# A nanobody against a Hyphomicrobiales cupin

A proline, the first of two in a row on a loop, marks this site on a cupin domain-containing protein from Hyphomicrobiales. Around it lie more loops, strands with mixed acidic, basic and nonpolar side chains, and a short charged helix. The structures described here, and the effect of every swap, come from computation rather than measurement.

The target, possibly one domain of a longer protein: MPRPLLIDPKDCADEKWSDPNRGSYRYRQMLSSSVTDSDSFAAGIMAFSAGDQWAVHRHPEAEIYFGLEGEADVEVDGRLYRLKPETLLFIPGGSFHGVPPTPGRFRFFYAFATDRLENISYTFRDEA

The starting nanobody: EVQLVESGGGLVQAGGSLRLSCVASGIIISFISRAWYRQPPGNERDWVATIAGEKEFYADSVKGRFTVSRDNAKNTLYLQMNSLEPEDTATYYCWDFYYNIWGQGTLVTVSS

Co-folded model of the target and the binder:
């Protein structure tokens, strides 16, 4: 039975996507049943330095991004949305989305309504 | 099949200018983000500039000297490089965000 958790990102592992040609950002998994005694949500922080990117992909799970620092465009289904601090972007399940190269430091909180990040099946547009 | 081909690289003296071109074959998407990256000898690939929609973004090291632009009718991305410095020596790569594809690169050498 999961219990309340207070999680500081400084205590989370600093991770990279497995293929740097598809994702050059770093992220910290803060809530996921693979790293915490939790359920129902996978969430954390993604962090971009200038020129970092996240290739266009989709997955069945809907996702939110909530801006924390800096600002950059996020592409969803071929349209650009400007994410900045205290702005929330809802990404419907199945929508293609990605982050073009950022102009500077850019950080956001992400969350999926799923138990753990590793269960998400990513489909990249370039896999077709 | 979408392909990107860079051209326009070469040897130039410091203070000089070059214009790089990146021709895309296959597909045009007017709101696709495209970017230039460069890889200095013995170093990792660095971001240079991005054009996305009507917006342009530049790395701090090139602001005011480099201009990214595109000609959608010719399916071509450009990088105008002015006031070149020896530190700009690198292989320059064109990248398309939508297809996540890279060109083969064009070498720029800036001599002092």
């Amino acid at each position: 039975m999961p219990r309340p958790l207070l999680i500081d990102p400084k205590d989370c592992a600093d991770e990279k996507w497995s293929d740097p040609n598809r994702g050059s950002y770093r992220y910290r998994q803060m809530l996921s049943s693979s790293v915490t005694d939790s359920d129902s949500f996978a969430a954390g922080i993604m962090a971009f330095s200038a020129g970092d990117q996240w290739a266009v992909h989709r997955h069945p799970e809907a996702e939110i991004y909530f801006g924390l620092e800096g600002e950059a465009d996020v592409e969803v289904d071929g349209r650009l949305y400007r994410l900045k601090p205290e702005t929330l972007l809802f990404i419907p399940g199945g929508s293609f989305h990605g982050v073009p190269p950022t102009p500077g430091r850019f950080r956001f909180f992400y969350a999926f309504a799923t138990d753990r990040l590793e269960n998400i099946s990513y489909t990249f547009r370039d896999e077709a | 099949e979408v392909q990107l081909v860079e051209s326009g690289g070469g040897l130039v003296q410091a203070g000089g200018s070059l214009r790089l071109s990146c021709v895309a074959s296959g597909i045009i998407i007017s709101f696709i983000s495209r970017a230039w990256y460069r890889q200095p000898p013995g170093n990792e690939r660095d971001w240079v500039a991005t054009i996305a929609g009507e917006k342009e973004f530049y790395a701090d090291s090139v602001k005011g000297r480099f201009t990214v632009s595109r000609d959608n009718a010719k399916n071509t991305l450009y990088l105008q490089m002015n006031s070149l410095e020896p530190e700009d020596t690198a292989t320059y790569y064109c990248w398309d965000f939508y297809y996540n594809i890279w060109g083969q690169g064009t070498l720029v050498t800036v001599s002092s």

Numbering is sequential along each chain, rather than by an antibody scheme.

That proline is target P100, and binder S33 and F97 both rest against it in the starting model. The binder's CDR3 also reaches the helix, where Y98 hydrogen-bonds to target R125 and N100 to target D126. Framework residues Y37 and W47 meet the loop around target G51. Each variant is made from the running best and compared with it.

## 1. S33R/Y99V

S33R/Y99V is disfavored by the calculation. Binder S33 in CDR1 lies against target P100, while Y99 in CDR3 only grazes target D126. The variant has no reliable binding pose, so its contacts cannot be read. A long, charged arginine may fit poorly beside the proline, but the valine could also contribute.

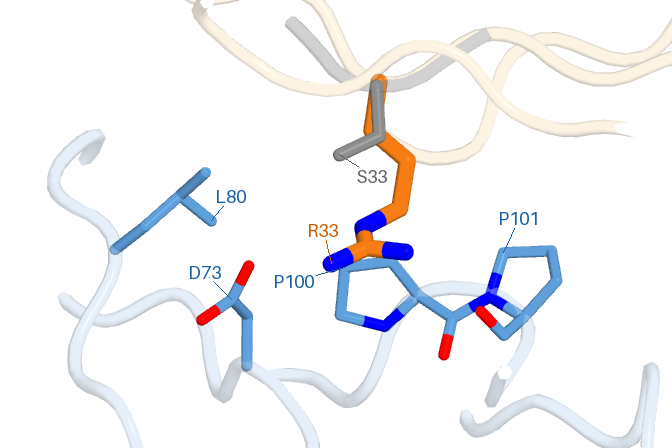
S33R laid onto the earlier design's pose, with the old side chain gray, the new one orange, and target D73, L80, P100 and P101 blue. Throughout, dashed lines are the polar contacts of just the one model drawn; the text goes by what most predictions agree on, which may be fewer bonds.

## 2. G53Y

G53Y ranks lower than the starting design. Binder G53 in CDR2 makes no consistent contact with the target, and with tyrosine there the complex has no dependable pose. No lost contact explains this. Glycine may permit a backbone shape or close approach that a side chain hinders.

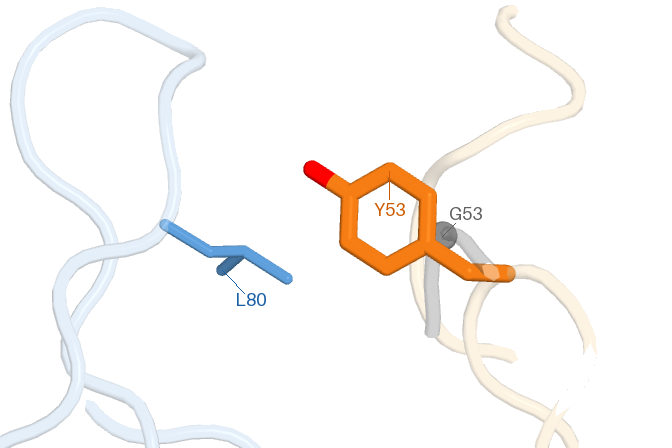
G53Y near target L80.

## 3. Y98N

With Y98N, predicted affinity decreases. Binder Y98 in CDR3 both hydrogen-bonds to target R125 and lies against it, a common pairing of tyrosine and arginine. Asparagine is polar but shorter and has no ring, and the placement of the binder becomes uncertain. The starting design appears to depend on this tyrosine.

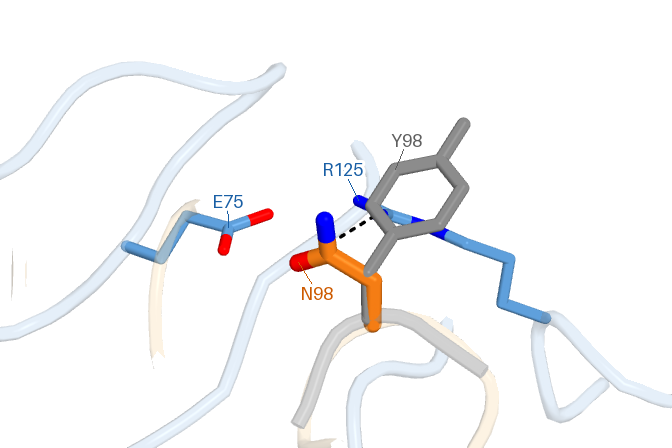
Y98N beside target E75 and R125.

## 4. A35L/Y99F

A35L/Y99F is predicted to be deleterious. Binder A35 in CDR1 lightly touches target P101, as Y99 does target D126, and the variant yields no trustworthy pose. Leucine may need more room than the proline leaves, although the loss of the tyrosine hydroxyl cannot be excluded as a cause.

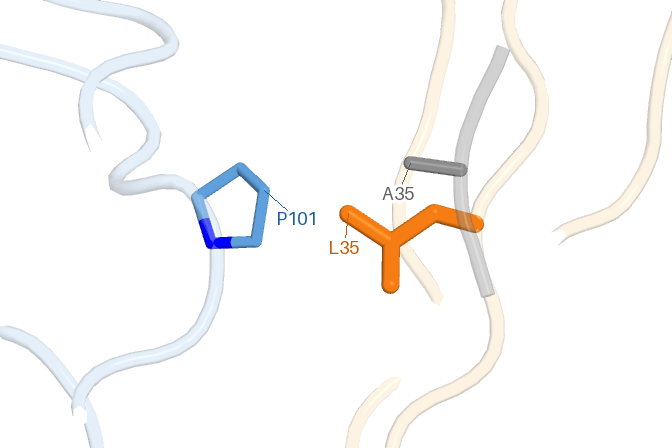
A35L beside target P101.

## 5. Y98L/Y99W

The calculation disfavors Y98L/Y99W. Leucine cannot make the side-chain hydrogen bond that binder Y98 forms with target R125, and tryptophan adds bulk where Y99 barely reaches target D126. No convincing pose emerges. The result agrees with the starting design relying on Y98, though the two swaps cannot be separated.

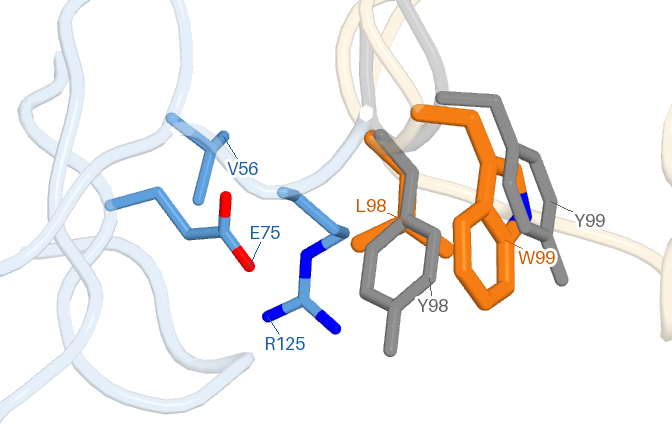
Y98L/Y99W with target V56, E75 and R125.

## 6. F31N/Y98N

F31N/Y98N also ranks below the starting design. Binder F31 in CDR1 has no stable target contact to lose, whereas Y98N again removes the tyrosine that meets target R125. The pose is unresolved, as it is with Y98N alone, so F31N offers no evident rescue.

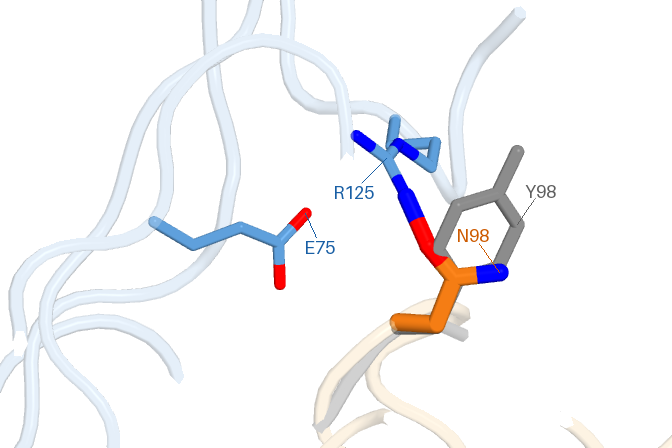
The Y98N swap of this variant, near target E75 and R125.

## 7. I32L/F57Y

I32L/F57Y is favored by the calculation and becomes the running best. In CDR1, binder I32 only brushes target E75, while L32 settles against R79 and L80 on a target strand. Leucine branches farther from the backbone, which may suit this surface better.

In CDR2, binder Y57 keeps the phenylalanine's contact with target P103 and adds a hydrogen bond to target D73 through its hydroxyl. Both conservative swaps gain contacts, and either or both could account for the improvement.

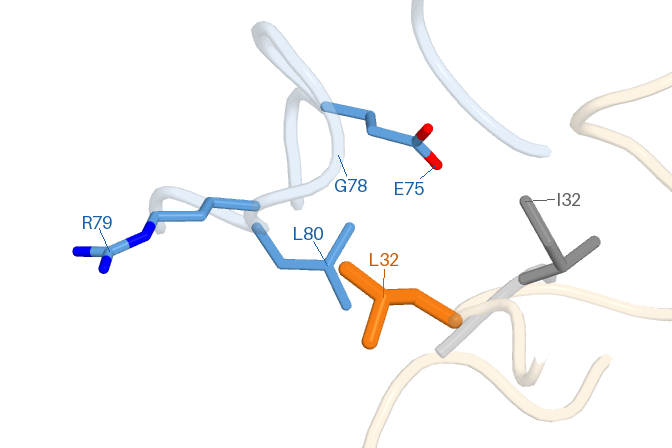
I32L with target E75, G78, R79 and L80.

## 8. N100R

Predicted affinity increases sharply with N100R, which joins the running best. Binder N100 in CDR3 touches and hydrogen-bonds to target D126. Arginine forms salt bridges with both D126 and E127 on the target helix and also lies along target N21, A55 and F124. Its positive charge and long reach probably suit this acidic patch.

The wider interface shifts too. Binder A35 closes onto target P101, binder T50 hydrogen-bonds to that proline's backbone, and binder W95 gains target N21. Meanwhile binder W47 and W95 leave P101, and F97 leaves target E75. This single swap earns the credit, though some of its effect may come through the rearrangement.

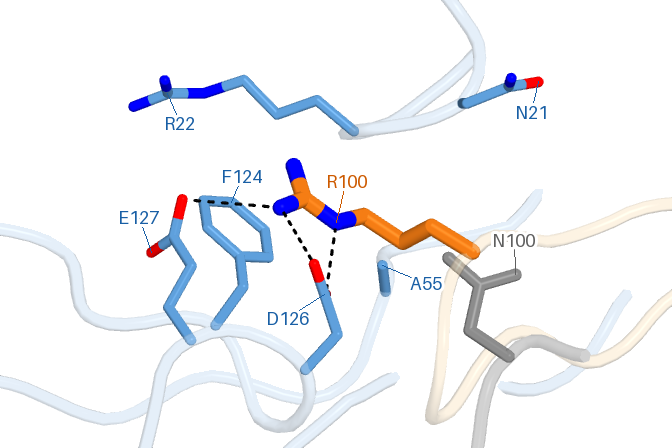
N100R with target N21, R22, A55, F124, D126 and E127.

## 9. F97I/Y98W

F97I/Y98W ranks far lower. In the running best, binder F97 covers target A55, V56, G98, V99 and P100 and makes a backbone hydrogen bond with V56. Isoleucine keeps that bond but loses A55 and G98.

Binder Y98 now lies against target V56, E75 and R125 and hydrogen-bonds to E75. Tryptophan preserves all of this and adds target F96. Elsewhere some contacts are gained, while binder W47 loses target A50 and binder Y99 loses target D126. Poorer coverage by the β-branched isoleucine is a plausible cause, but the contacts do not fully explain so large a drop.

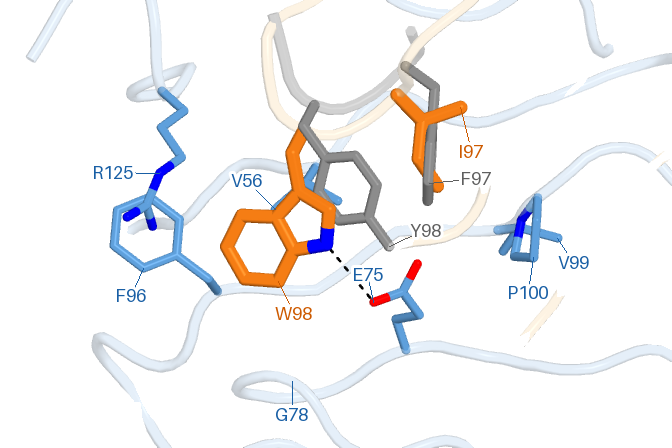
F97I/Y98W with target V56, E75, F96, V99, P100 and R125.

## 10. S33F/A35G

S33F/A35G is predicted to be strongly deleterious. Binder S33 and A35 sit against target P100 and P101 respectively, and the variant cannot be placed with confidence. Phenylalanine may crowd the first proline, while glycine removes the methyl group facing the second. As with S33R, a larger residue at binder position 33 accompanies a lower rank, again alongside another swap.

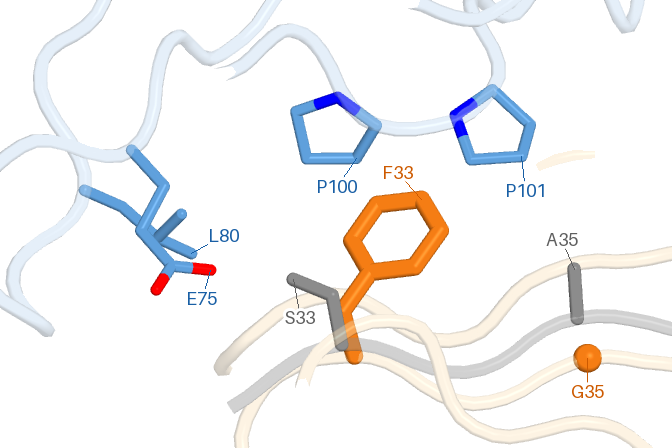
S33F/A35G with target E75, L80, P100 and P101.

## 11. Y98D/Y99K

With Y98D/Y99K, predicted affinity decreases steeply. Binder D98 forms a salt bridge with target R125 but gives up the tyrosine's contacts with target V56 and E75. Binder K99 hardly reaches target D126, which Y99 lies against.

Binder F97 gains target W54 and P101 but loses its backbone hydrogen bond to target V56. The bond from binder T50 to target P101 also goes, as does the contact of binder L32 with target R79. The new charge pair seems unable to offset these losses, and aspartate may be uncomfortable near the acidic E75.

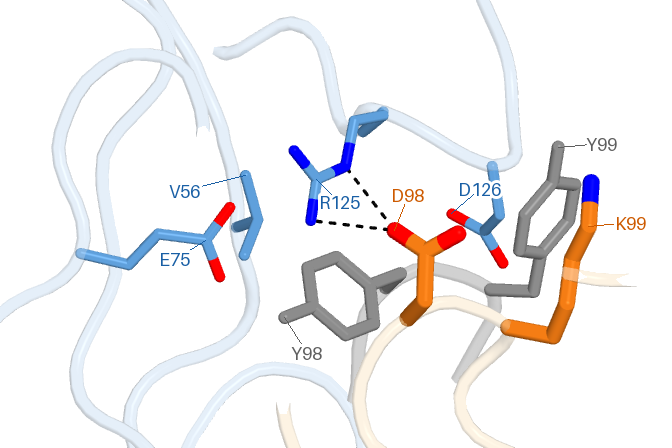
Y98D/Y99K with target V56, E75, R125 and D126.

## 12. L32N/S33Y

The calculation strongly disfavors L32N/S33Y. Binder L32 nestles against target E75, G78, R79 and L80, and S33 against target P100. The variant has no credible pose. Asparagine removes a nonpolar contact surface and tyrosine puts another large side chain beside the proline, so either could be responsible.

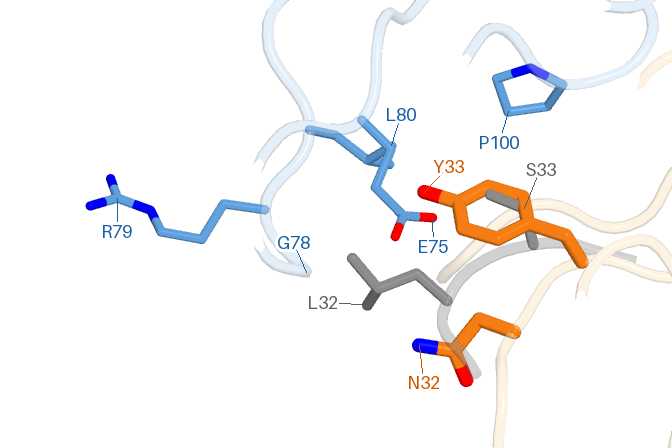
L32N/S33Y with target E75, G78, R79, L80 and P100.

## 13. A52V/Y99R

A52V/Y99R is predicted to be neutral, and the running best stands. In CDR2, binder A52 only skims target D73 and L80, whereas valine presses against both and against target P100. Binder R99 scarcely touches target D126, so a nearby opposite charge does not guarantee a salt bridge.

Binder I29 gains target R125 and D126, and F97 gains target Q53. However, binder L32 loses target R79, and binder Y37 and T50 lose their contacts with target P101. The gains and losses may simply cancel.

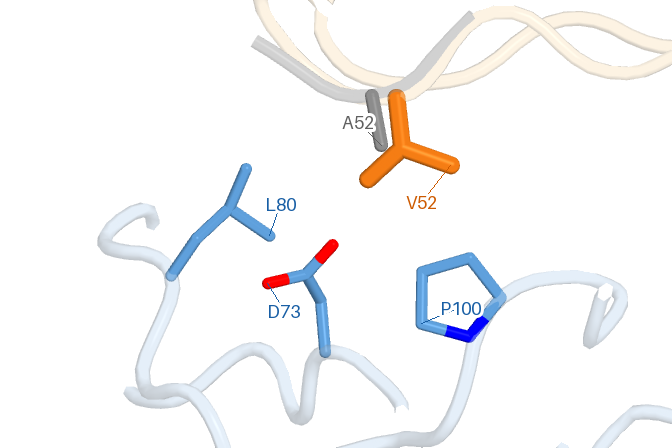
A52V with target D73, L80 and P100.

## 14. F97M/Y98N

F97M/Y98N ranks higher and is carried forward as the running best. Binder M97 retains the backbone hydrogen bond to target V56 and the packing against target V56, G98, V99 and P100, while trading A55 for E75. Flexible, unbranched methionine may follow this surface better than isoleucine does.

Binder N98 gives up target E75 and R125, stays against V56, and gains a backbone-to-backbone hydrogen bond with target D126. The same swap is disfavored in the starting design, so its effect appears to depend on context. Binder R100 may now hold the helix well enough to make the tyrosine dispensable, or M97 may compensate for it. Neither swap is tested alone in this background.

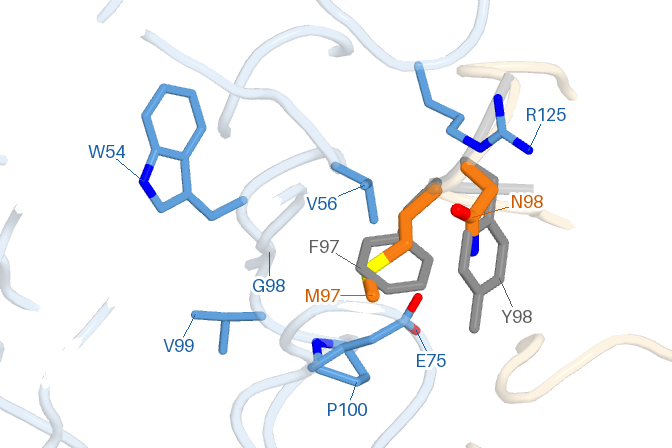
F97M/Y98N with target V56, E75, G98, V99, P100 and R125.

## 15. A52G/G53A

Predicted affinity drops markedly with A52G/G53A. Binder A52 lightly touches target D73, L80 and P100, and glycine keeps only a faint contact with L80. At binder position 53, alanine grazes L80 just as glycine does.

The clearer change is in CDR1, where binder L32 loses target R79 and L80 while F31 gains target G78. Moving the glycine may reshape CDR2 and disturb the neighboring loop.

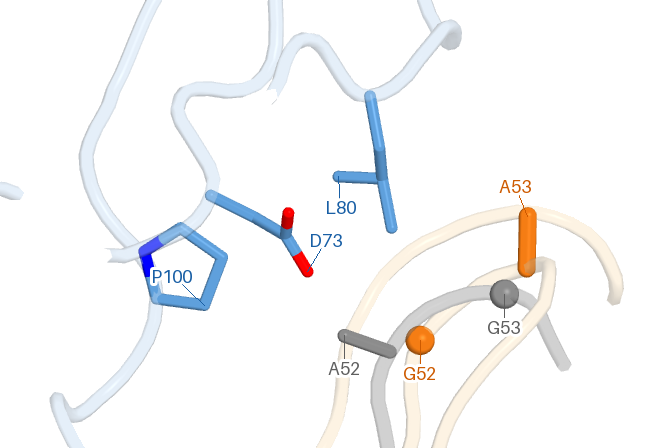
A52G/G53A with target D73, L80 and P100.

## 16. T50W/G53F

T50W/G53F is heavily disfavored by the calculation. In CDR2, binder T50 hydrogen-bonds to the backbone of target P101. Tryptophan replaces that bond with packing against target D73, L80, P100 and P101. Binder F53 lies against target G78 and L80, where glycine barely reaches L80.

Binder W47 and K55 also gain contacts, but binder L32 loses target R79 and L80, and binder A35 loses target P101. The new rings seem to displace better-fitting contacts, though their separate effects are unknown.

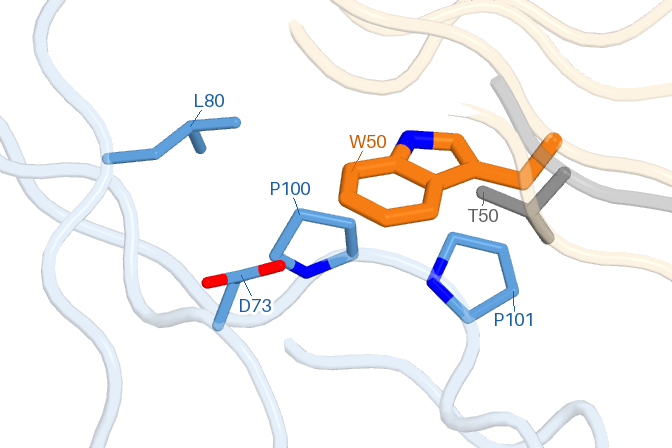
T50W with target D73, L80, P100 and P101.

## What this target wants from a binder

The best design overall is variant 14, which carries I32L/F57Y/F97M/Y98N/N100R. It ranks far above the start, and its interface is predicted with confidence.

Its sequence: EVQLVESGGGLVQAGGSLRLSCVASGIIISFLSRAWYRQPPGNERDWVATIAGEKEYYADSVKGRFTVSRDNAKNTLYLQMNSLEPEDTATYYCWDMNYRIWGQGTLVTVSS

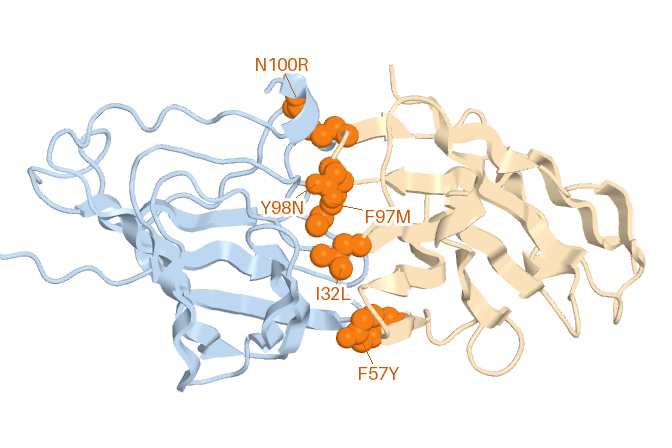
The final complex, with the target pale blue, the binder pale orange, and side chains that differ from the start as orange spheres.

The predictions most clearly favor arginine at binder position 100, reaching target D126 and E127. Beside it they favor methionine at 97 and asparagine at 98 as a pair, combining packing around target V56 and P100 with backbone hydrogen bonds to V56 and D126. Leucine at binder 32, against target R79 and L80, is favored together with tyrosine at 57, which hydrogen-bonds to target D73 and R82 in the final model.

Around target P100 and P101, the calculations favor keeping the binder's small residues: S33, A35 and the hydrogen-bonding T50. Binder Y37 and W47 hold the loop at target G51, while W95 and W102 meet target N21, though none is varied. Binder K55, also untested, pairs with target D73 but sits near the like charge of target R82.

The predictions argue against bulk at binder positions 33, 35 and 50, although that evidence comes from paired swaps. They also argue against replacing G53, since every variant that does so ranks lower. Added contacts or a new salt bridge are not enough when they cost the backbone hydrogen bonds or the packing of binder L32.